# Tuning a Minibinder Against a Thioredoxin Domain

The target was a thioredoxin domain-containing protein from a Dehalococcoidia bacterium, and the sequence used may represent a single domain of it. The binder was a helical miniprotein of 87 residues.

Target sequence: MQVQEQSLTPAIGASAIRSENKTSKDVSDLEELTTDTDPDPNMYSITIAEALDQNKPLLVTFSTPAYCQSATCGPQLGVVKDLKSSHSSDMNFLHIEVYDNPDEIQGDLTRGKISPTLTEWGLRTEPWTFVVDAEGLVQAKFEGFVGPEDLELAIQAVLQ

Starting binder: SVINLLARADFFKYFQRYLQKFLEKFEKRLENGNFSEEDLEWFEKNMQIYGEYLKENPELVTEEQIELFKKMQEVAAELEEKLKERQ

Here is the predicted structure of the unmutated complex.
Amino acid sequence: MQVQEQSLTPAIGASAIRSENKTSKDVSDLEELTTDTDPDPNMYSITIAEALDQNKPLLVTFSTPAYCQSATCGPQLGVVKDLKSSHSSDMNFLHIEVYDNPDEIQGDLTRGKISPTLTEWGLRTEPWTFVVDAEGLVQAKFEGFVGPEDLELAIQAVLQ
Amino acid sequence: SVINLLARADFFKYFQRYLQKFLEKFEKRLENGNFSEEDLEWFEKNMQIYGEYLKENPELVTEEQIELFKKMQEVAAELEEKLKERQ
Repeated sequence: MQVQEQSLTPAIGASAIRSENKTSKDVSDLEELTTDTDPDPNMYSITIAEALDQNKPLLVTFSTPAYCQSATCGPQLGVVKDLKSSHSSDMNFLHIEVYDNPDEIQGDLTRGKISPTLTEWGLRTEPWTFVVDAEGLVQAKFEGFVGPEDLELAIQAVLQ
Repeated sequence: SVINLLARADFFKYFQRYLQKFLEKFEKRLENGNFSEEDLEWFEKNMQIYGEYLKENPELVTEEQIELFKKMQEVAAELEEKLKERQ
């Protein structure tokens, strides 16, 4: 008998976790940070903790575009990138790759190591998207695919 | 489930865009000899998903969608041939 341990994601109204995730400052190439075939460098430039210190809203999305079993990670990151293009002056957008060593996988998932950031946030599935207000409180969270209209509504709620 | 998501126009738009971007980047990799059996598995999985959408929604299928599927089939066939040449 197994108990599902998945329910420990940050709650609505709780403080976002001040993760010290790897960024482009820690690596030589974005392929060390993400499996996204078309990464936006500005989504990897600061940690979640650093974003929270800016006192701006934050959208953080967790996924693995190349290895996502649900086939929804690529589409979800596309939605996030479109919304970033509309809101990047007003908030931070970060992508956290599911795998800590994405460049070492080379098609063999047994070589993959789950990012400590996913473990810290209690995530056992992907993708996940969190919308955090300027005070650092989680105001929306989505497991799986969320469309641009619903995600825009969550963004507007934290921009007010 | 992914099948239910494919019926949503918003999900399908982004799924198709993801497939198009992956394919564009992969063709460069194919030219440079940078490919593997895992790439063939990617094509098999995603062509199955996309092909199921086209089969189940014939009134909604556009020529652009058919051309994307055909292009994926062509690239996957070329990839499979190149993988055999390495044996």

The target's site combined helical residues, including Thr72, Gly74, Pro75, Gly78, Val79, Asp82 and Pro148, with loops around Thr37–Asp38, Pro65–Ala71, Gly107 and Phe145. The binder's second helix lay across this surface, while its third helix reached the loops at Cys68 and Gly107.

All structures were modeled, and every statement about binding is a prediction drawn from those models, not a measurement. Each mutant was made from the running best and compared with it.

## 1. Lys21→His

Lys21, in the binder's second helix, rested against the target's Asp38 and formed a salt bridge with it. Histidine was expected to leave affinity about the same, so the starting design remained the running best. His21 still touched Asp38 but made no salt bridge, suggesting that this ion pair contributed little.

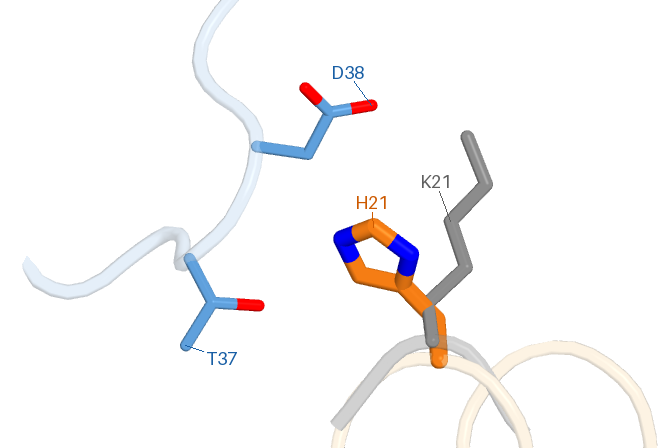
Lys21→His near the target's Thr37 and Asp38, with the old side chain in gray, the new one in orange and target residues in blue. Dashes in these pictures mark polar contacts in a single prediction; the text counts only contacts that most of the models share.

## 2. Arg17→Lys

One turn earlier, the binder's Arg17 paired with the target's Asp82 and hydrogen-bonded to the backbone of Gly78. Predicted affinity hardly moved with lysine, and the mutation was not kept. Lys17 preserved the salt bridge but lost the backbone bond, which appeared dispensable.

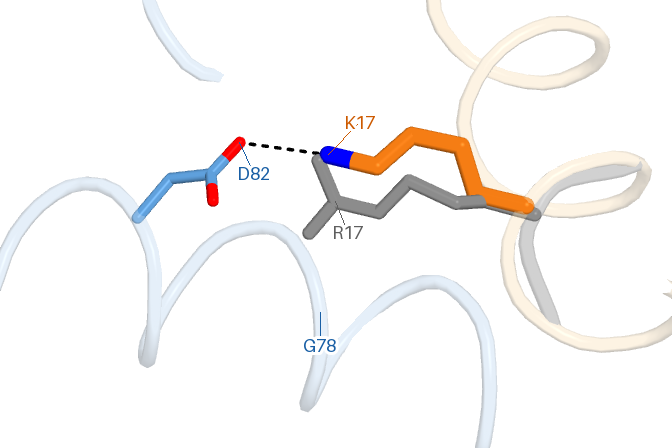
Arg17→Lys beside the target's Gly78 and Asp82.

## 3. Asn46→Tyr

Asn46, in the binder's third helix, had no stable contact with the target. The mutation was expected to enhance affinity, and this mutant became the running best.

Tyr46 lay against the target's Ala71 and hydrogen-bonded to the backbone at Pro65 and Cys68. Its length probably let it span a gap that asparagine could not. The gain came although binder Lys45 lost its bond to Cys68, and binder Asp10 and Glu38 now sat near the like charges of target Glu149 and Asp108, respectively.

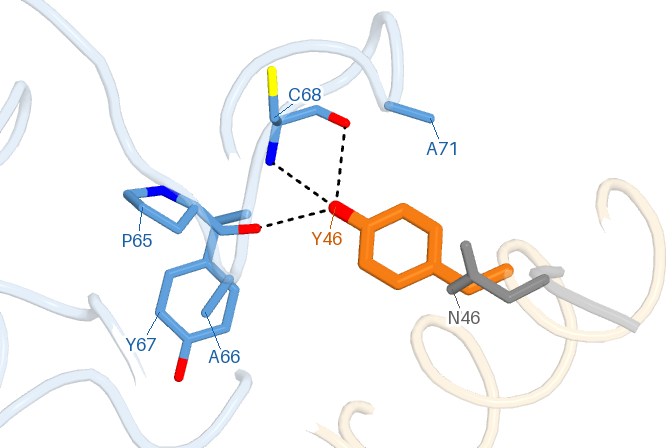
Asn46→Tyr with the target's Pro65, Ala66, Tyr67, Cys68 and Ala71.

## 4. Tyr46→Trp

The new tyrosine, which touched the target's Ala71 and bonded to Pro65 and Cys68, was exchanged for a larger aromatic residue. Tryptophan was expected to reduce affinity, so tyrosine stayed.

Trp46 kept the Ala71 contact but neither hydrogen bond, and binder Trp42 lost its packing against target Tyr67 and Leu109. The bulkier ring, lacking a hydroxyl, probably fitted this loop less well.

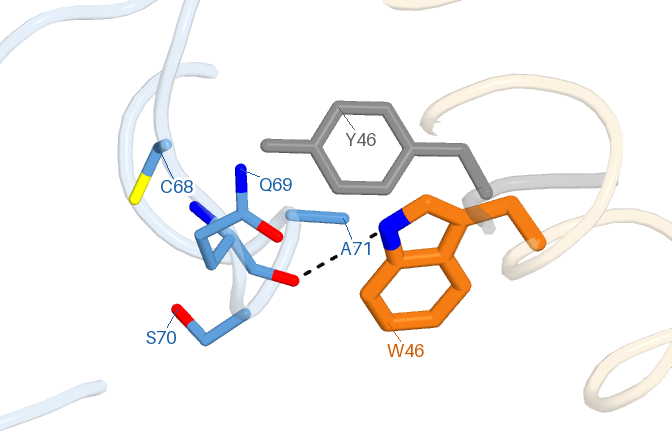
Tyr46→Trp with the target's Cys68, Gln69, Ser70 and Ala71, the old binder overlaid on the new pose.

## 5. Asp39→Thr

Asp39, early in the binder's third helix, only grazed the target's Gln106 and Gly107. A reduction in affinity was expected from threonine, and the running best was unchanged.

Thr39 still brushed Gly107. Binder Asn34 and Ser36 gained contacts with that loop, but Glu38 lost its packing on target Gly107 and Asp108. Threonine, branched close to the backbone, may have shifted how the helix met the loop.

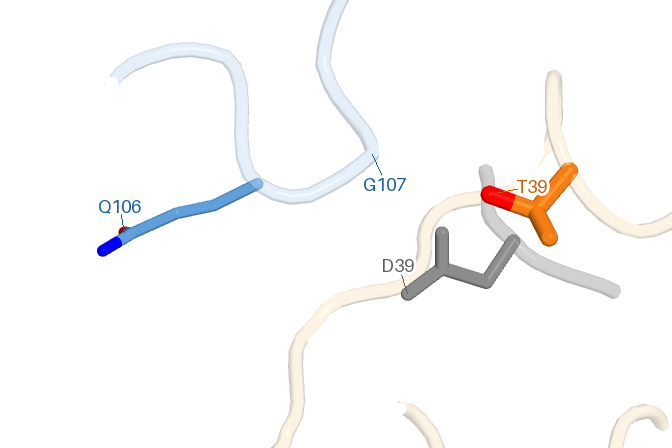
Asp39→Thr near the target's Gln106 and Gly107.

## 6. Asp10→Ser

Near the start of the binder's second helix, Asp10 packed against the target's Pro148 and lay close to the similarly charged Glu149. Serine was expected to reduce affinity and was not adopted.

Ser10 retained the Pro148 contact and removed the apparent repulsion, but binder Tyr46 lost its bond to target Cys68, and binder Glu38 left Asp108. The local contacts did not explain the result. Aspartate often stabilizes the beginning of a helix and may have done so here.

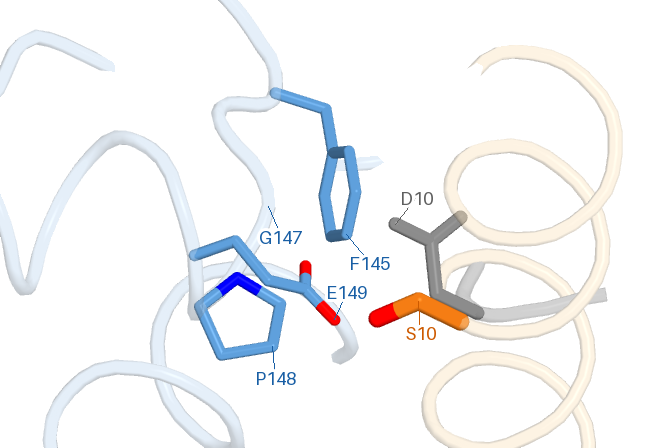
Asp10→Ser with the target's Phe145, Gly147, Pro148 and Glu149.

## 7. Phe22→Tyr

Phe22, farther along the binder's second helix, leaned on the target's Thr37. Adding a hydroxyl to its ring was expected to enhance affinity, and the mutation was carried forward alongside Tyr46.

Tyr22 touched the same threonine without a new hydrogen bond. Nearby, binder Lys25 moved from Thr37 to a salt bridge with target Asp38, and binder Asp10 no longer lay close to Glu149. A more polar ring may have suited this polar loop, although the gain could also have reflected these small shifts.

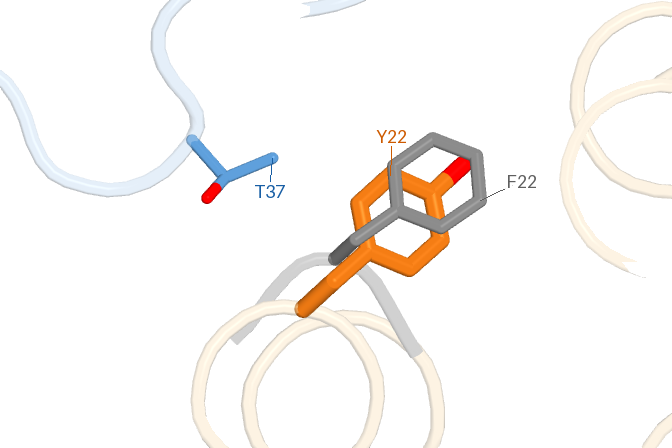
Phe22→Tyr beside the target's Thr37.

## 8. Arg17→Gln

The binder's Arg17, still bonded to the target's Gly78 and Asp82, was replaced by a neutral residue. No appreciable change in affinity was expected, and arginine was retained.

Gln17 made no lasting target contact, while binder Tyr18 and Tyr22 gained packing on target Pro65 and Ala66, respectively. Together with the lysine mutant, this suggested that position 17 needed no positive charge. Exposed salt bridges often add little because water solvates the separated charges well.

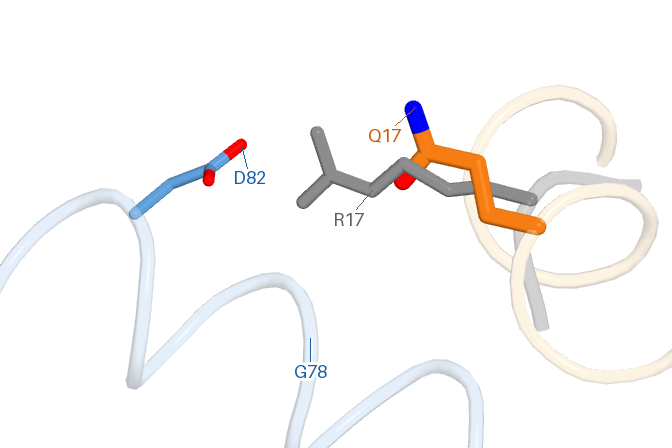
Arg17→Gln beside the target's Gly78 and Asp82.

## 9. Tyr46→Asn

In the running best, the binder's Tyr46 packed on the target's Ala71, though its backbone hydrogen bonds were no longer evident. Restoring asparagine was expected to reduce affinity, so Tyr46 remained. Asn46 scarcely reached Ala71, which suggested that the fit of the tyrosine ring mattered even without those bonds.

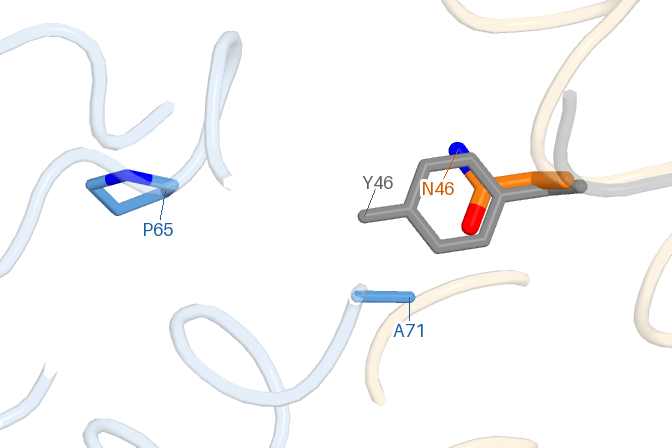
Tyr46→Asn with the target's Pro65 and Ala71.

## 10. Asn34→Asp

Asn34 sat in the loop between the binder's second and third helices, with no regular target partner. Expected affinity was essentially unchanged by aspartate, and the mutation was set aside. Asp34 likewise stayed clear of the target, probably leaving its charge in solvent. Binder Arg17 lost its bond to target Gly78, again at no apparent cost.

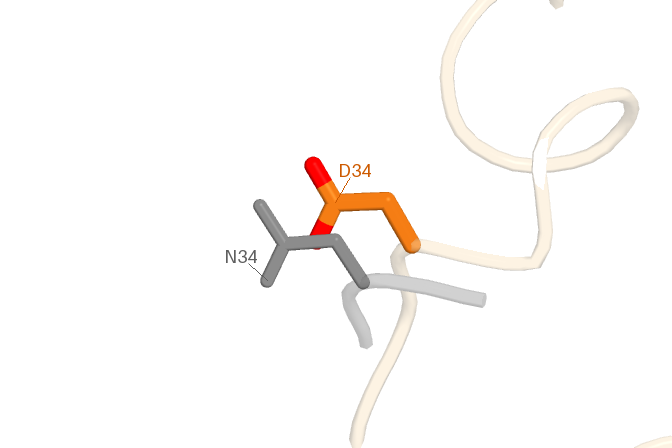
Asn34→Asp, with no target residue close enough to be drawn.

## 11. Lys45→Glu

Lys45, in the binder's third helix, hydrogen-bonded to the backbone of the target's Cys68 and packed on Ala71. Reversing its charge was expected to reduce affinity sharply, and lysine was kept.

Glu45 held neither contact, and binder Lys25 also lost its salt bridge to target Asp38. Lysine can donate a hydrogen bond to a backbone carbonyl, whereas ionized glutamate cannot. The added negative charge probably also suited this acidic target poorly.

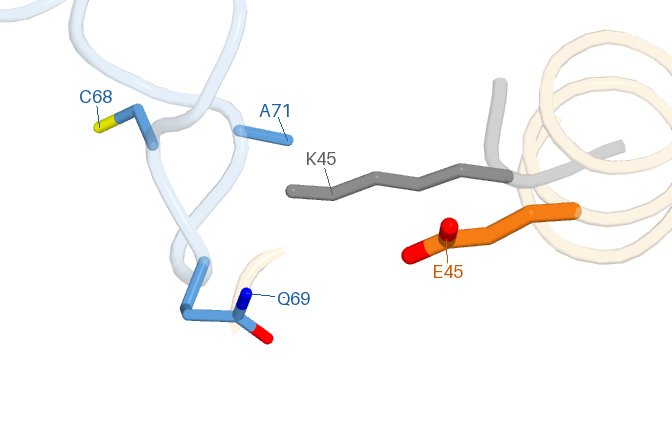
Lys45→Glu with the target's Cys68, Gln69 and Ala71.

## 12. Glu41→Arg

One turn before Lys45, the binder's Glu41 made only glancing contact with the target's Gly107. This charge reversal was expected to enhance affinity, and the mutant became the running best.

Arg41 itself touched Gly107 just as lightly. However, binder Lys45 gained a hydrogen bond to the backbone of target Gln69, while binder Lys25 traded its salt bridge with Asp38 for packing on Thr37. The benefit may have been indirect, arising from a more positive helix face near the target's Asp108 or from freeing Lys45 of a neighboring acid.

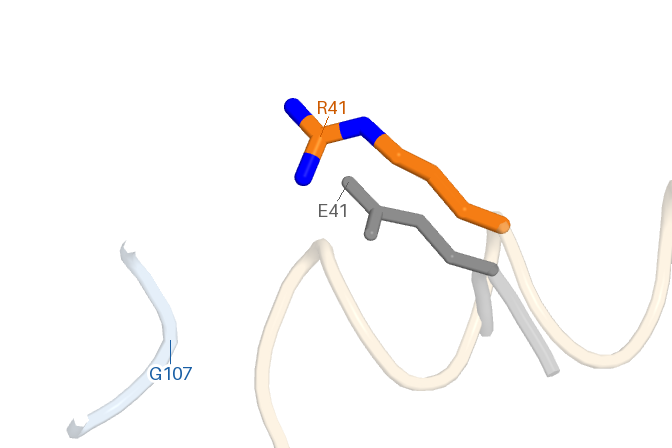
Glu41→Arg near the target's Gly107.

## 13. Trp42→His

The adjacent binder residue, Trp42, lay at the very limit of contact with the target's Ala66. A large reduction in affinity was expected with histidine, which was therefore not kept.

His42 packed on target Tyr67, but binder Glu38 lost its contacts with Tyr67 and Gly107, and binder Tyr22 left Thr37. Because these losses involved both interface helices, the large tryptophan ring probably helped hold them in position.

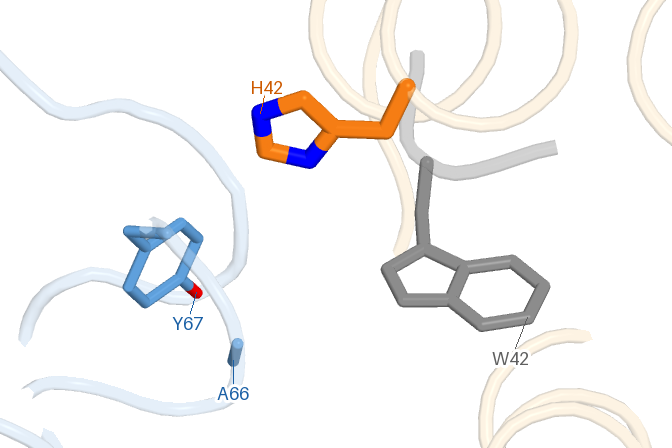
Trp42→His with the target's Ala66 and Tyr67.

## 14. Tyr18→Trp

In the middle of the binder's second helix, Tyr18 covered the target's Gly74 and Pro75 and hydrogen-bonded to the backbone of Pro65. The mutation was expected to reduce affinity, leaving the running best in place.

Trp18 preserved the packing but not the hydrogen bond. Binder Lys45 also lost its bond to target Cys68, and new polar contacts from Lys25 and Ser36 did not compensate. Tyrosine's narrower ring and terminal hydroxyl seemed better matched to this spot.

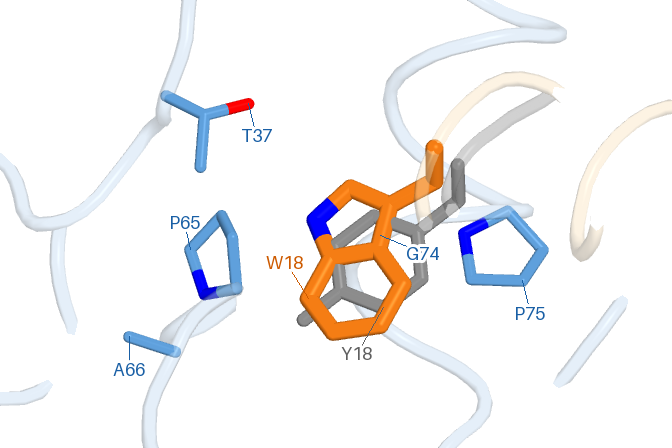
Tyr18→Trp with the target's Thr37, Pro65, Ala66, Gly74 and Pro75.

## 15. Asp10→Thr

The binder's Asp10, still resting on the target's Pro148, was changed to threonine. This was expected to reduce affinity greatly, and aspartate stayed.

Thr10 kept the Pro148 contact, but binder Arg8 lost its packing on target Phe145, as did binder Lys45 on Ala71. Since serine had also fared poorly, aspartate probably helped organize the start of this helix, and threonine's branching may have added strain.

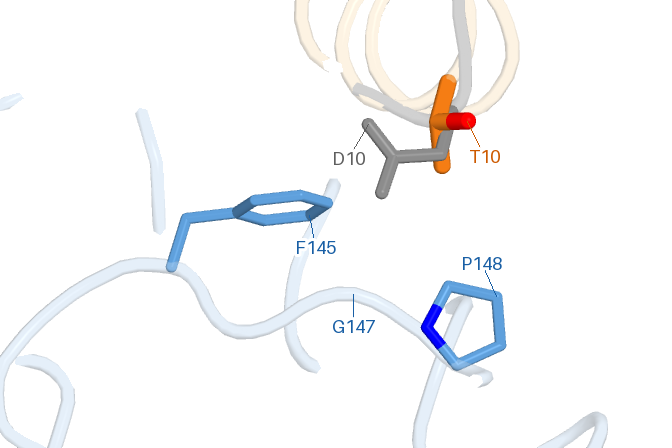
Asp10→Thr with the target's Phe145, Gly147 and Pro148.

## 16. Ile3→Arg

Ile3, in the binder's first helix, had no consistent contact with the target. With arginine there, a reduction in affinity was expected, and the mutation was dropped.

Arg3 did not engage the target either. Binder Lys25 regained its salt bridge with target Asp38, but Asp10 lost target Pro148, and Lys45 lost Gln69 and Ala71. Removing a hydrophobic side chain may have disturbed the binder's own packing, though the contacts did not establish a cause.

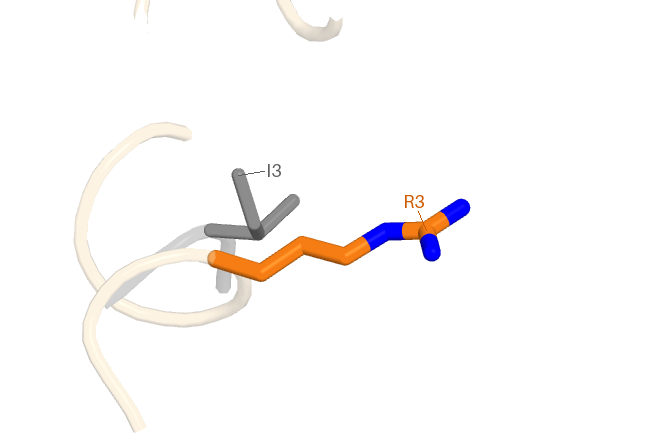
Ile3→Arg, with no target residue near enough to be drawn.

## The resulting design

The best design overall was mutant 12, carrying Phe22→Tyr/Glu41→Arg/Asn46→Tyr. It was expected to have far higher affinity than the starting binder, and its interface was modeled with confidence.

Final binder: SVINLLARADFFKYFQRYLQKYLEKFEKRLENGNFSEEDLRWFEKYMQIYGEYLKENPELVTEEQIELFKKMQEVAAELEEKLKERQ

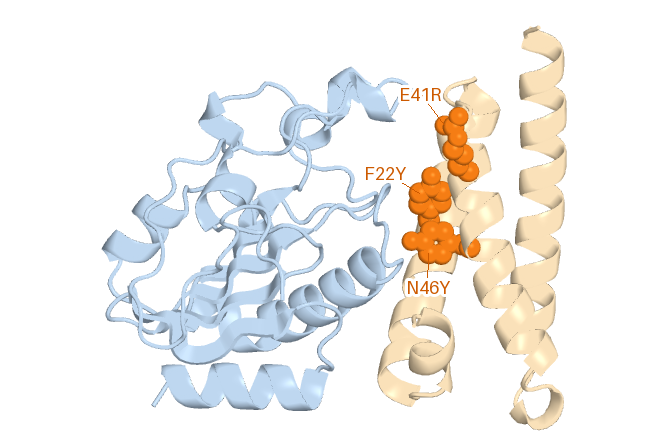
The whole final complex, with the target in pale blue, the binder in pale orange and side chains that differ from the start as orange spheres.

## What the target favored

The modeled interface centered on the binder's aromatic Phe11, Tyr14, Phe15 and Tyr18, grouped around the target's Pro75. Phe11 also reached target Thr72 and Phe145, and Tyr14 hydrogen-bonded to Asp82, although only Tyr18 of this group was varied. The predictions favored tyrosine at binder position 18 for its reach to the Pro65 backbone, at 22 against Thr37, and at 46 against Ala71.

On the binder's third helix, they favored lysine at 45 to bond with the target backbone at Cys68 and Gln69, and arginine at 41 near Gly107. They also favored keeping Ile3, Asp10, Asp39 and Trp42, whose apparent importance exceeded their direct contacts. The salt bridges from binder positions 17 and 21 seemed optional.

The changes to avoid, by these predictions, were tryptophan at 18 or 46, a return to asparagine at 46, and especially glutamate at 45, histidine at 42 or threonine at 10.